# Reading the interface of a minibinder against a Flavobacteriaceae histidine kinase

Target, a histidine kinase or one domain of it: MEHVVDLAYLNDISGGNELVRNKFLQVVKVEFPQEKAAYFDLMKSKKNKEAAELVHKIKNKFGILGLNNGYQIAVDYEEGLKVEDYSLKTNFETVLTVVSNYIQKI

Starting binder, 81 residues: DDDDDDDDDDDDDERDRLRRINRRLVQRYDLLFWMIRILLGELNDGDDDNAEEIKFLIRFLTIRLKEAARLARQFRELLRQ

Predicted structure:
């Protein structure tokens, strides 16, 4: 499954306002690395409920970046973690890598 | 009762489309809500030269949030019949 960042959604929801657009790109750039690191630490410690809370925060970054399939994976994975269903773990972590690669370029 | 069952069975493709539209509206609502919370936090943090612009953007996004919520409720009602 391909995951490609598309800023068309952010541009639309920002109504063409550069302040909103730039602010939310900065929010992603600042917050995502910490949330990704916390997610992996929590998964290593098997703290599934806390990891689900990080997945919940991280999916907003997927949404802002137009990663719609990744967003839905995160929605389902968040619920799966609450019942120890890890079937979407690799799919979710692939989207994390896509975001990491993207924010290095901005 | 029979009408409810027959209608649901006969319209599976359209119901799948409605479910997809509803899911996308819920996603839009959740993202707008999150964006508004971020902007409110920025407004609360201080005497930003951008305070009036941030307030305008919050109002703008709030209108879009209410619209997404209304549409999501409408599609959910269609799915219930």
């Amino acid at each position: 499954m391909e995951h490609v960042v598309d800023l068309a959604y952010l541009n639309d929801i920002s109504g063409g306002n550069e302040l909103v657009r730039n602010k939310f790109l900065q929010v992603v750039k600042v917050e995502f690395p910490q949330e990704k690191a916390a997610y992996f630490d929590l998964m290593k410690s098997k703290k599934n409920k806390e990891a689900a809370e990080l997945v919940h925060k991280i999916k907003n970054k997927f949404g802002i970046l137009g990663l719609n399939n990744g967003y839905q994976i995160a929605v389902d994975y968040e619920e799966g973690l609450k019942v120890e269903d890890y079937s979407l773990k690799t799919n979710f972590e692939t989207v994390l890598t896509v975001v990491s690669n993207y924010i290095q370029k901005i | 009762d029979d009408d409810d069952d027959d209608d649901d069975d006969d319209d599976d493709d359209e119901r799948d489309r409605l479910r997809r539209i509803n899911r996308r509206l819920v996603q839009r609502y959740d993202l707008l809500f999150w964006m508004i919370r971020i902007l409110l936090g920025e407004l609360n943090d201080g005497d930003d030269d951008n305070a009036e612009e941030i307030k305008f953007l919050i109002r703008f996004l709030t209108i879009r949030l209410k619209e997404a919520a209304r549409l999501a409720r409408q599609f959910r009602e269609l799915l219930r019949q």

The site is mostly helical. It offers the target's hydrophobic Ile13, Leu19, Val20, Phe24, Val27 and Ile64, along with Tyr9, Tyr71 and polar groups such as Asp12, Lys23, Asn60 and Asn68. The binder meets it with two helices.

All structures and binding effects here are computed, not measured. Each round is compared with the working design, the best so far, and its substitutions carry forward only if it ranks higher.

## Round 1

Problem: On the binder's first helix, Arg28 and Glu42 form salt bridges with the target's Asp12 and Lys23, while Trp34 covers its Phe24, Val27, Asn60 and Ile64. Would R28M + W34N + E42I be a predicted gain or loss?

Solution: A loss. The binder shifts, both bridges vanish, and Asn34 reaches only the target's Asn60. Losing charge pairing and a broad aromatic surface probably explains it.

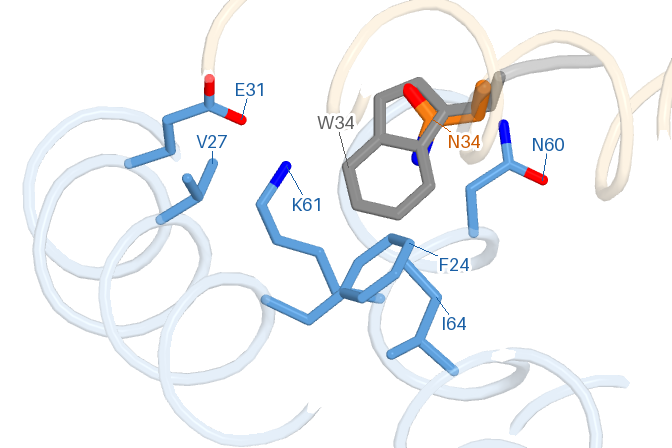
W34N beside the target's Phe24, Val27, Asn60 and Ile64, with the old side chain gray, the new one orange and target residues blue. In every panel, a dashed line is a polar contact in that particular model; the text counts only contacts that most of the models share.

## Round 2

Problem: The binder's Leu31 meets the target's Tyr9, Asn60 and Gly63, and Met35 its Ile13, Phe24 and Ile64. From the second helix, Leu57 touches the target's Leu19 and Val20, and Arg64 pairs with its Asp12. What is the expected outcome of L31Y + M35V + L57H + R64M?

Solution: Probably much weaker binding. No reliable complex emerges, so the cause is uncertain, though tyrosine may be too bulky beside the target's Gly63.

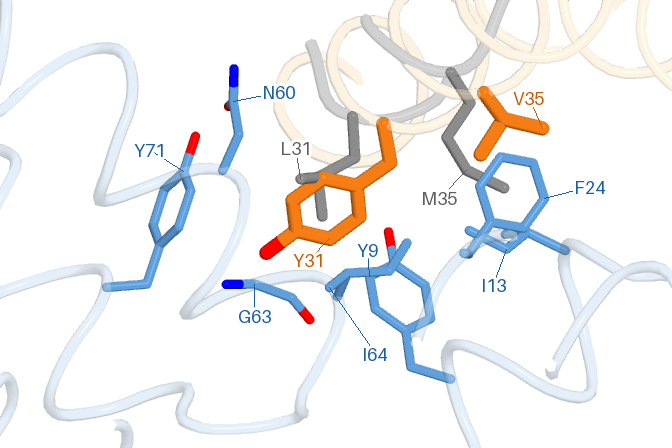
L31Y and M35V near the target's Tyr9, Ile13, Phe24 and Gly63.

## Round 3

Problem: The binder's Met35 and Glu42 engage the target's hydrophobic patch and Lys23, respectively. Glu53 touches the target's Leu19, and Ile54 has no lasting partner. Should M35E + E42M + E53R + I54T go into affinity maturation?

Solution: No; predicted binding falls sharply. The binder moves and loses its bridges to the target's Lys23 and Asp12. Glu35 hydrogen-bonds to the target's Tyr9, but burying a carboxylate among hydrophobic residues is probably costly.

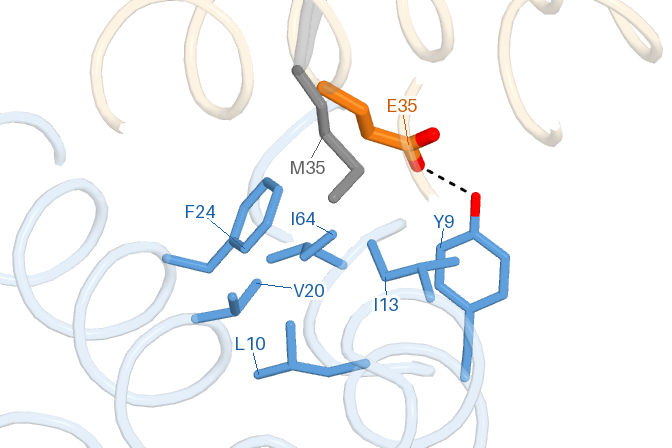
M35E among the target's Tyr9, Ile13, Phe24 and Ile64.

## Round 4

Problem: The binder's Ile38 rests against the target's Phe24, Leu61 grazes its Ile13, and Asn50, in a loop, makes no consistent contact. Is predicted binding preserved, improved or reduced by I38M + N50Q + L61A?

Solution: Greatly reduced. The model cannot place the binder with confidence, and the few original contacts do not explain why.

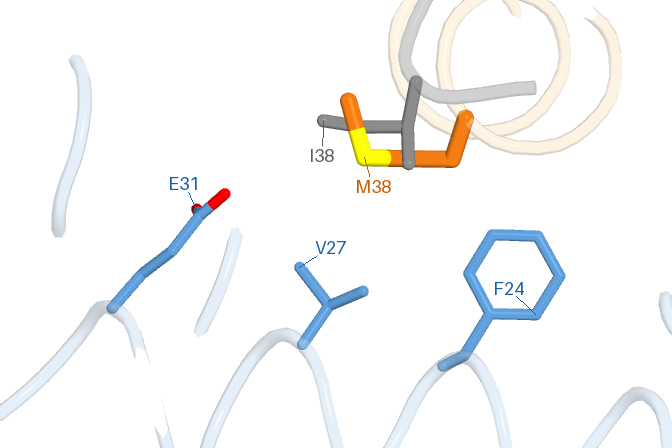
I38M near the target's Phe24 and Val27.

## Round 5

Problem: The binder's Arg28 and Arg64 both pair with the target's Asp12, and Phe60 lies against its Gly15. Does R28I + F60Y + R64K make a better predicted binder?

Solution: No, a worse one. Ile28 only brushes the target's Tyr9, while Tyr60 grazes its Ile13 and Lys64 rests there. Leaving Asp12 without either salt bridge is a plausible cause.

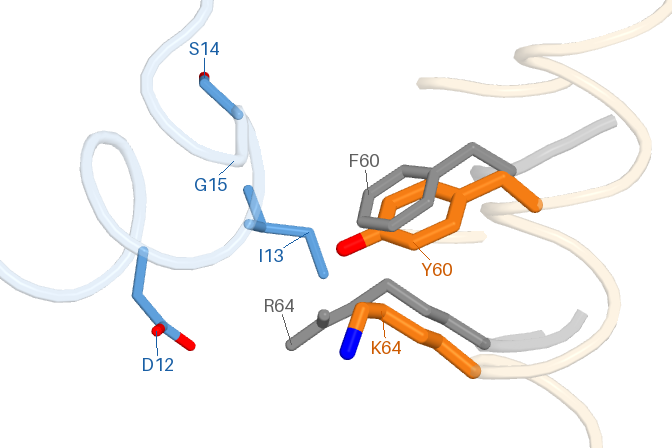
F60Y and R64K near the target's Asp12, Ile13 and Gly15.

## Round 6

Problem: The binder's Gln27 hydrogen-bonds to the target's Asn68 and touches its Tyr71. Met35 and Leu57 make hydrophobic contacts, and Arg64 pairs with the target's Asp12. Would Q27M + M35W + L57Q + R64Y be a computed gain or loss?

Solution: A large loss, with no trustworthy binding arrangement. Tryptophan may overfill the space at 35, and tyrosine cannot supply arginine's charge.

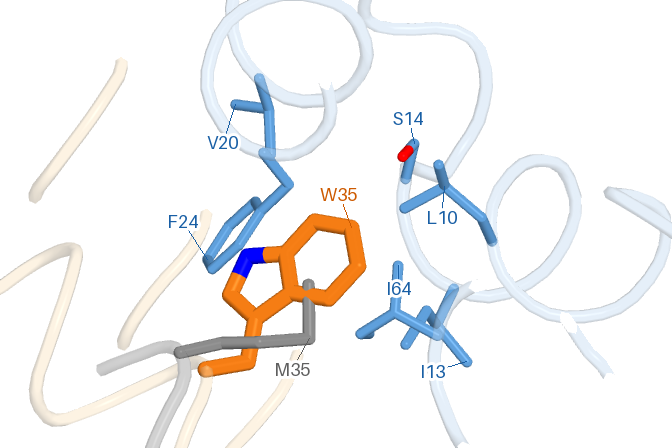
M35W among the target's Ile13, Phe24 and Ile64.

## Round 7

Problem: The binder's Val26 has no regular partner. Gln27 meets the target's Asn68 and Tyr71, Leu31 its Tyr9, Asn60 and Gly63, and Glu53 its Leu19. What is the expected outcome of V26I + Q27M + L31I + E53L?

Solution: Probably unchanged binding, so the working design stays. Met27 and Ile31 both touch the target's Gly63 and Tyr71, and Leu53 keeps its Leu19. The new packing may offset the lost hydrogen bond to Asn68.

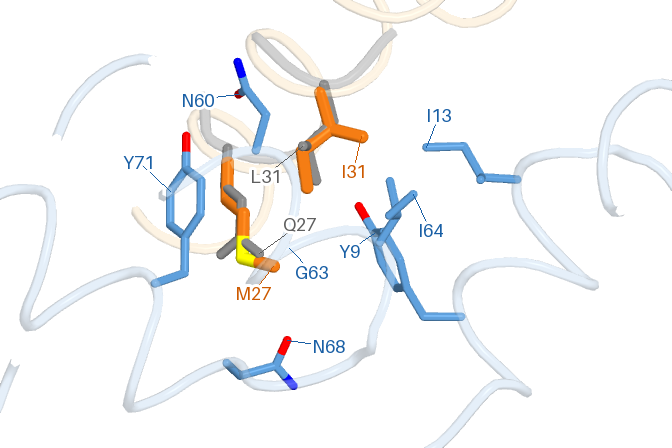
L31I and Q27M near the target's Tyr9, Gly63, Asn68 and Tyr71.

## Round 8

Problem: The binder's Gln27 bonds to the target's Asn68, Met35 sits in the hydrophobic patch, Glu42 pairs with the target's Lys23, and Leu61 skims its Ile13. Should Q27R + M35G + E42S + L61I be taken forward?

Solution: No; predicted binding suffers badly, and no dependable complex forms in the model. Glycine may destabilize the first helix, while serine gives up a charge pair.

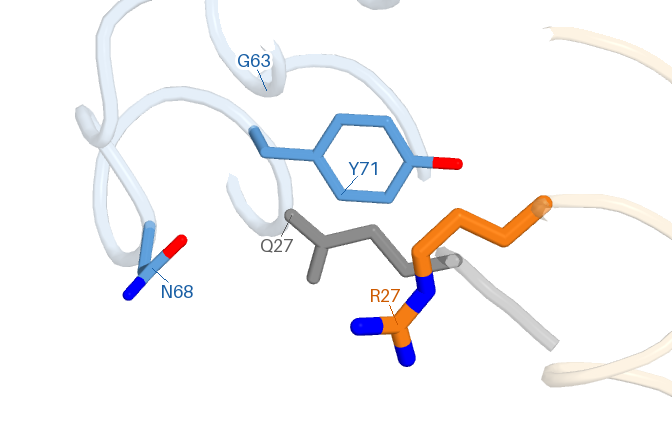
Q27R near the target's Gly63, Asn68 and Tyr71.

## Round 9

Problem: The binder's Ile38 touches the target's Phe24, Leu57 its Leu19 and Val20, and Leu61, lightly, its Ile13. Is modelled binding preserved, improved or reduced by I38M + L57F + L61M?

Solution: Reduced. Met38 adds the target's Val27, Phe57 reaches its Ser14 and Asn17, and Met61 settles against its Ile13. However, the bonds from the binder's Gln27 to Asn68 and Arg28 to Asp12 disappear, suggesting that the added bulk disturbs the fit.

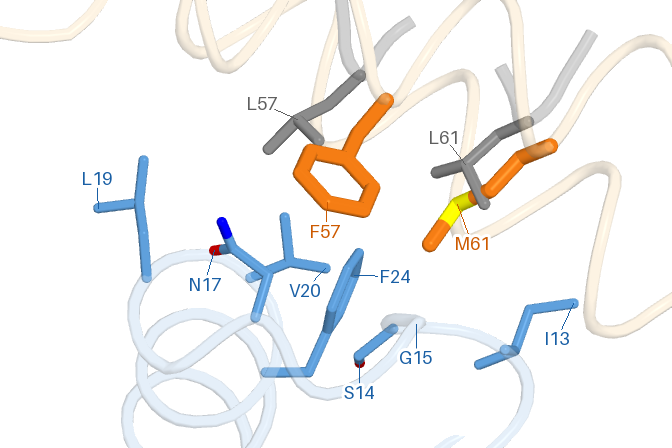
L57F and L61M near the target's Ile13, Ser14, Asn17 and Val20.

## Round 10

Problem: The binder's Gln27 and Leu31 lie by the target's Tyr71 and Gly63, Leu39 against its Phe24, and Glu53 against its Leu19. Does Q27L + L31Y + L39M + E53P make a better predicted binder?

Solution: No, a far worse one, whose placement is uncertain. Proline may disrupt the second helix, and Tyr31 may again crowd the interface.

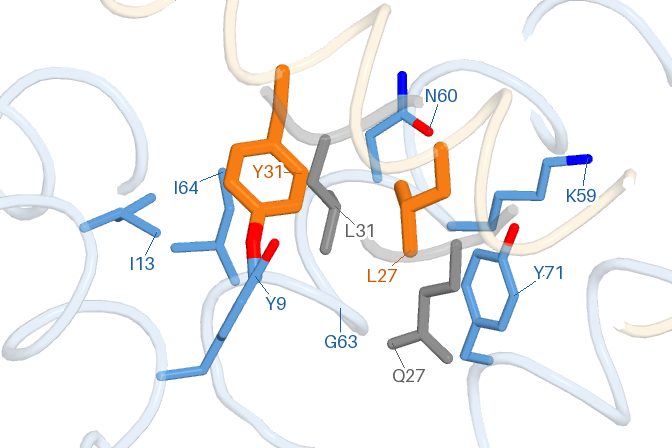
L31Y and Q27L near the target's Tyr9, Gly63 and Tyr71.

## Round 11

Problem: The binder's Gln27 bonds to the target's Asn68, Trp34 spans its Phe24, Val27, Asn60 and Ile64, and Arg64 pairs with its Asp12. Would Q27W + W34I + R64N be a predicted gain or loss?

Solution: A large loss. Trp27 retains a hydrogen bond to the target's Asn68, but Ile34 keeps only its Asn60, and the binder's Asn64 loses touch. Those last two changes are the likelier causes.

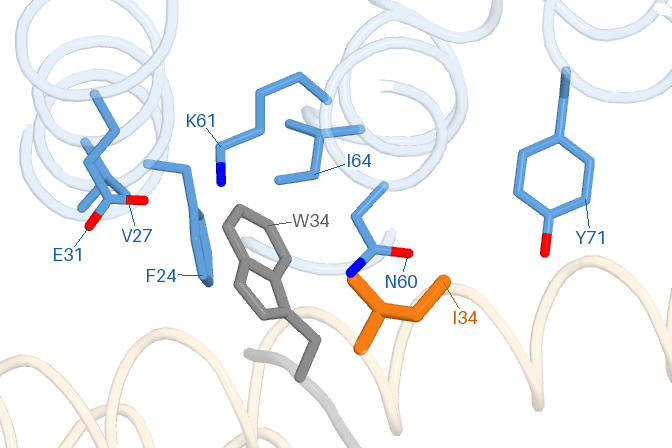
W34I near the target's Phe24, Val27, Asn60 and Ile64.

## Round 12

Problem: The binder's Arg23 leans on the target's Gln72 and Leu39 on its Phe24, while Asn50 has no stable contact. What is the expected outcome of R23A + L39I + N50L?

Solution: Probably greatly diminished binding. Ile39 keeps the target's Phe24, but Ala23 hardly reaches its Gln72. Contacts with the target's Leu19 and the binder's Arg28 salt bridge also go, so small changes may unsettle distant parts of the interface.

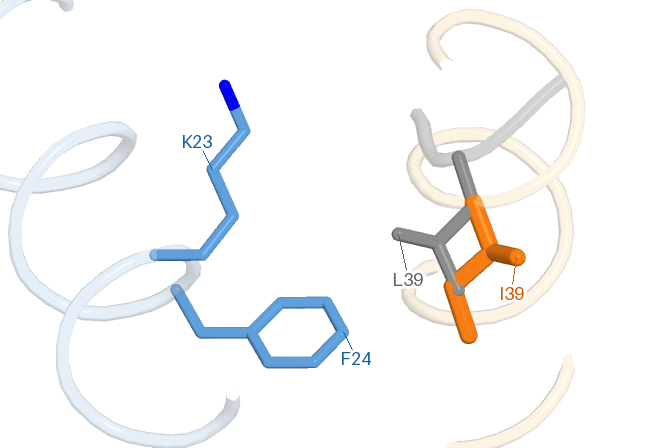
L39I beside the target's Lys23 and Phe24.

## Round 13

Problem: The binder's Leu39 meets the target's Phe24, Glu53 and Leu57 share its Leu19, and Asn50 is unengaged. Should L39M + N50P + E53K + L57T go into affinity maturation?

Solution: No; binding is predicted to be much poorer. With no credible complex to inspect, one can only guess that proline and threonine disturb the loop and second helix.

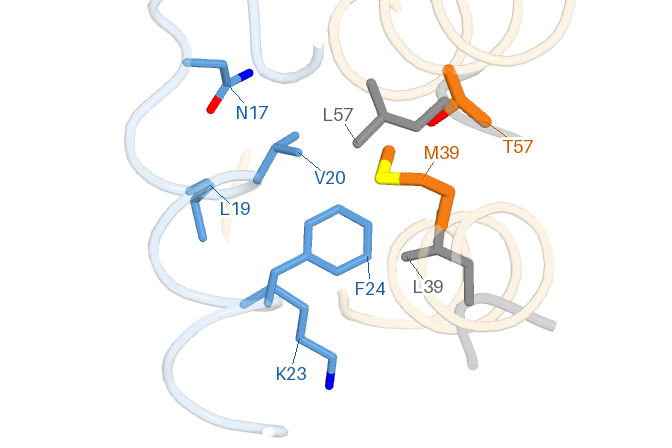
L39M and L57T near the target's Leu19, Val20 and Phe24.

## Round 14

Problem: The binder's Gln27 engages the target's Asn68 and Tyr71, Leu31 its Tyr9, Asn60 and Gly63, and Leu57 its Leu19 and Val20. Is predicted binding preserved, improved or reduced by Q27M + L31I + L57Q?

Solution: Improved, and this becomes the working design. Met27 meets the target's Tyr9, Gly63 and Tyr71, Ile31 adds its Ile13, and Gln57 reaches its Asn17. The binder's Asp30 gains a hydrogen bond to Tyr71. Glutamine may suit this polar edge, but Round 7, which shares the other two substitutions, has further changes and does not isolate its effect.

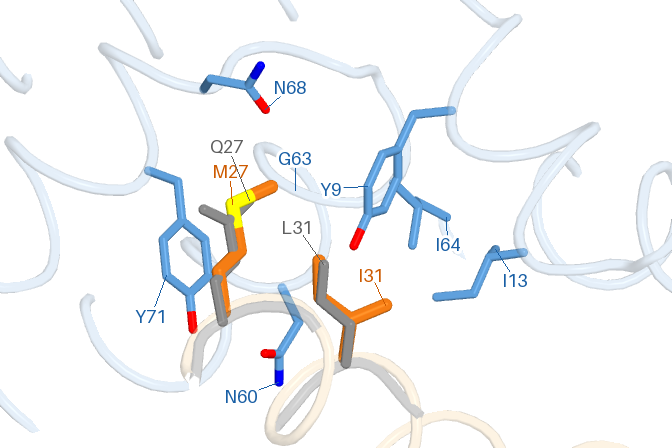
L31I and Q27M near the target's Tyr9, Ile13, Gly63 and Tyr71.

## Round 15

Problem: In the working design, Arg24 has no steady partner. Asp30 bonds to the target's Tyr71, Met35 touches its Ile13 and Phe24, and Phe60 its Ser14 and Gly15. Does R24L + D30N + M35A + F60Y make a better predicted binder?

Solution: Yes, and all four carry forward. Asn30 keeps the hydrogen bond, Ala35 still meets the target's Phe24, and Tyr60 grazes its Asp12. The binder's Arg28 loses its bridge, but Arg23 now bonds to the target's Gln72 and Asp76. Alanine, small and helix-friendly, may let the helix reseat, though no single substitution can be credited.

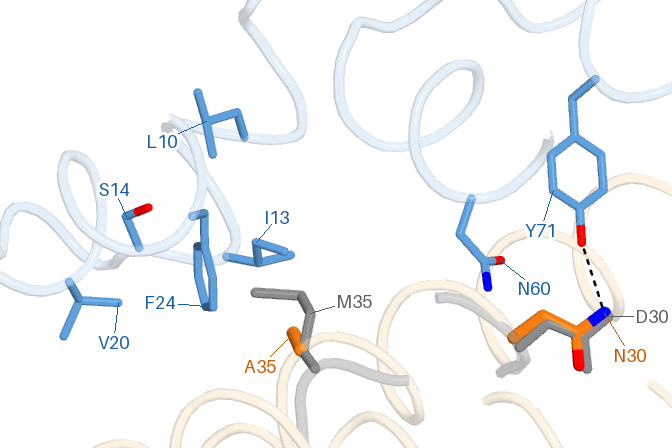
M35A and D30N near the target's Ile13, Phe24 and Tyr71.

## Round 16

Problem: The binder's Arg28 now rests on the target's Tyr9, Ile31 on its Tyr9, Gly63 and Ile64, and Asn50 on its Leu19. Gln57 touches the target's Val20 and hydrogen-bonds to its Ile13 backbone. Would R28L + I31N + N50M + Q57I be a computed gain or loss?

Solution: A loss. Ile57 cannot make that bond, Asn31 loses the target's Gly63, and the binder's Asn30 releases Tyr71. The exchange probably puts polar and hydrophobic groups where each fits less well.

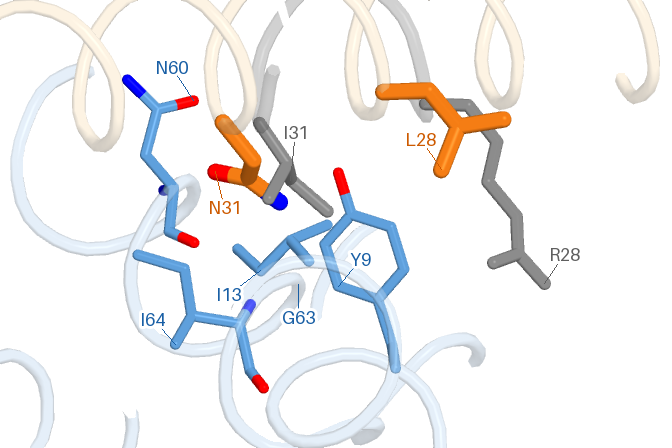
I31N and R28L near the target's Tyr9, Gly63 and Ile64.

## Round 17

Problem: The binder's Arg23 bonds to the target's Gln72 and Asp76, Trp34 covers its Val28, Asn60 and Ile64, Glu42 pairs with its Lys23, and Glu53 hydrogen-bonds to its Asn17. What is the expected outcome of R23H + W34R + E42D + E53D?

Solution: Probably far weaker binding. Asp42 keeps its bridge, but His23 loses the target's Asp76 and Asp53 disengages. Arg34 pairs with the target's Glu31 yet sits near its positive Lys61, apparently a poor trade for aromatic packing.

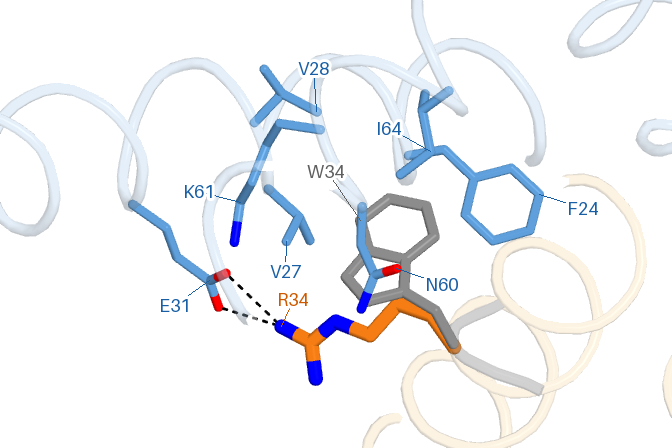
W34R near the target's Val28, Glu31, Lys61 and Ile64.

## What this target wants

The best design comes from Round 15. It carries R24L + Q27M + D30N + L31I + M35A + L57Q + F60Y and ranks far above the start, with a confidently predicted interface.

Final binder: DDDDDDDDDDDDDERDRLRRINRLLVMRYNILFWAIRILLGELNDGDDDNAEEIKFQIRYLTIRLKEAARLARQFRELLRQ

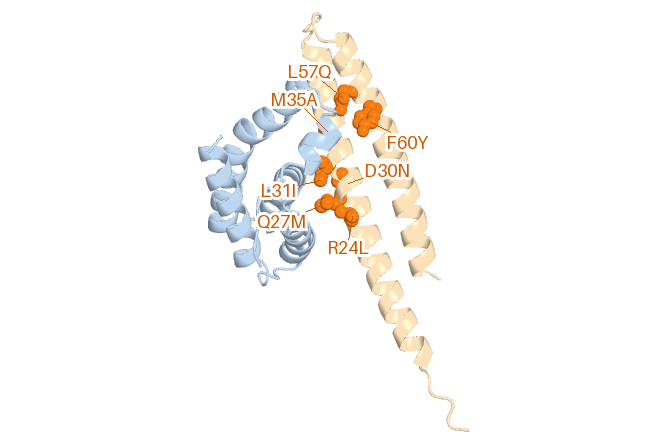
The final complex, with the target pale blue, the binder pale orange and side chains that differ from the start as orange spheres.

Substitutions always come in groups, so preferences at single positions are inferences. The predictions favor a hydrophobic stripe along the binder's first helix: Met27 against the target's Tyr71, Ile31 by its Tyr9 and Gly63, Trp34 over its Ile64, and Ala35, Ile38 and Leu39 around its Phe24.

Around that stripe, they favor polar partners. The binder's Arg23, Glu42 and Arg64 pair with the target's Asp76, Lys23 and Asp12. Asn30, Glu53 and Gln57 hydrogen-bond to the target's Tyr71, Asn17 and Ile13 backbone.

The predictions argue against replacing Trp34 or giving up those salt bridges, against tyrosine or asparagine at binder position 31, against bulk, charge or glycine at 35, and against proline at 50 or 53.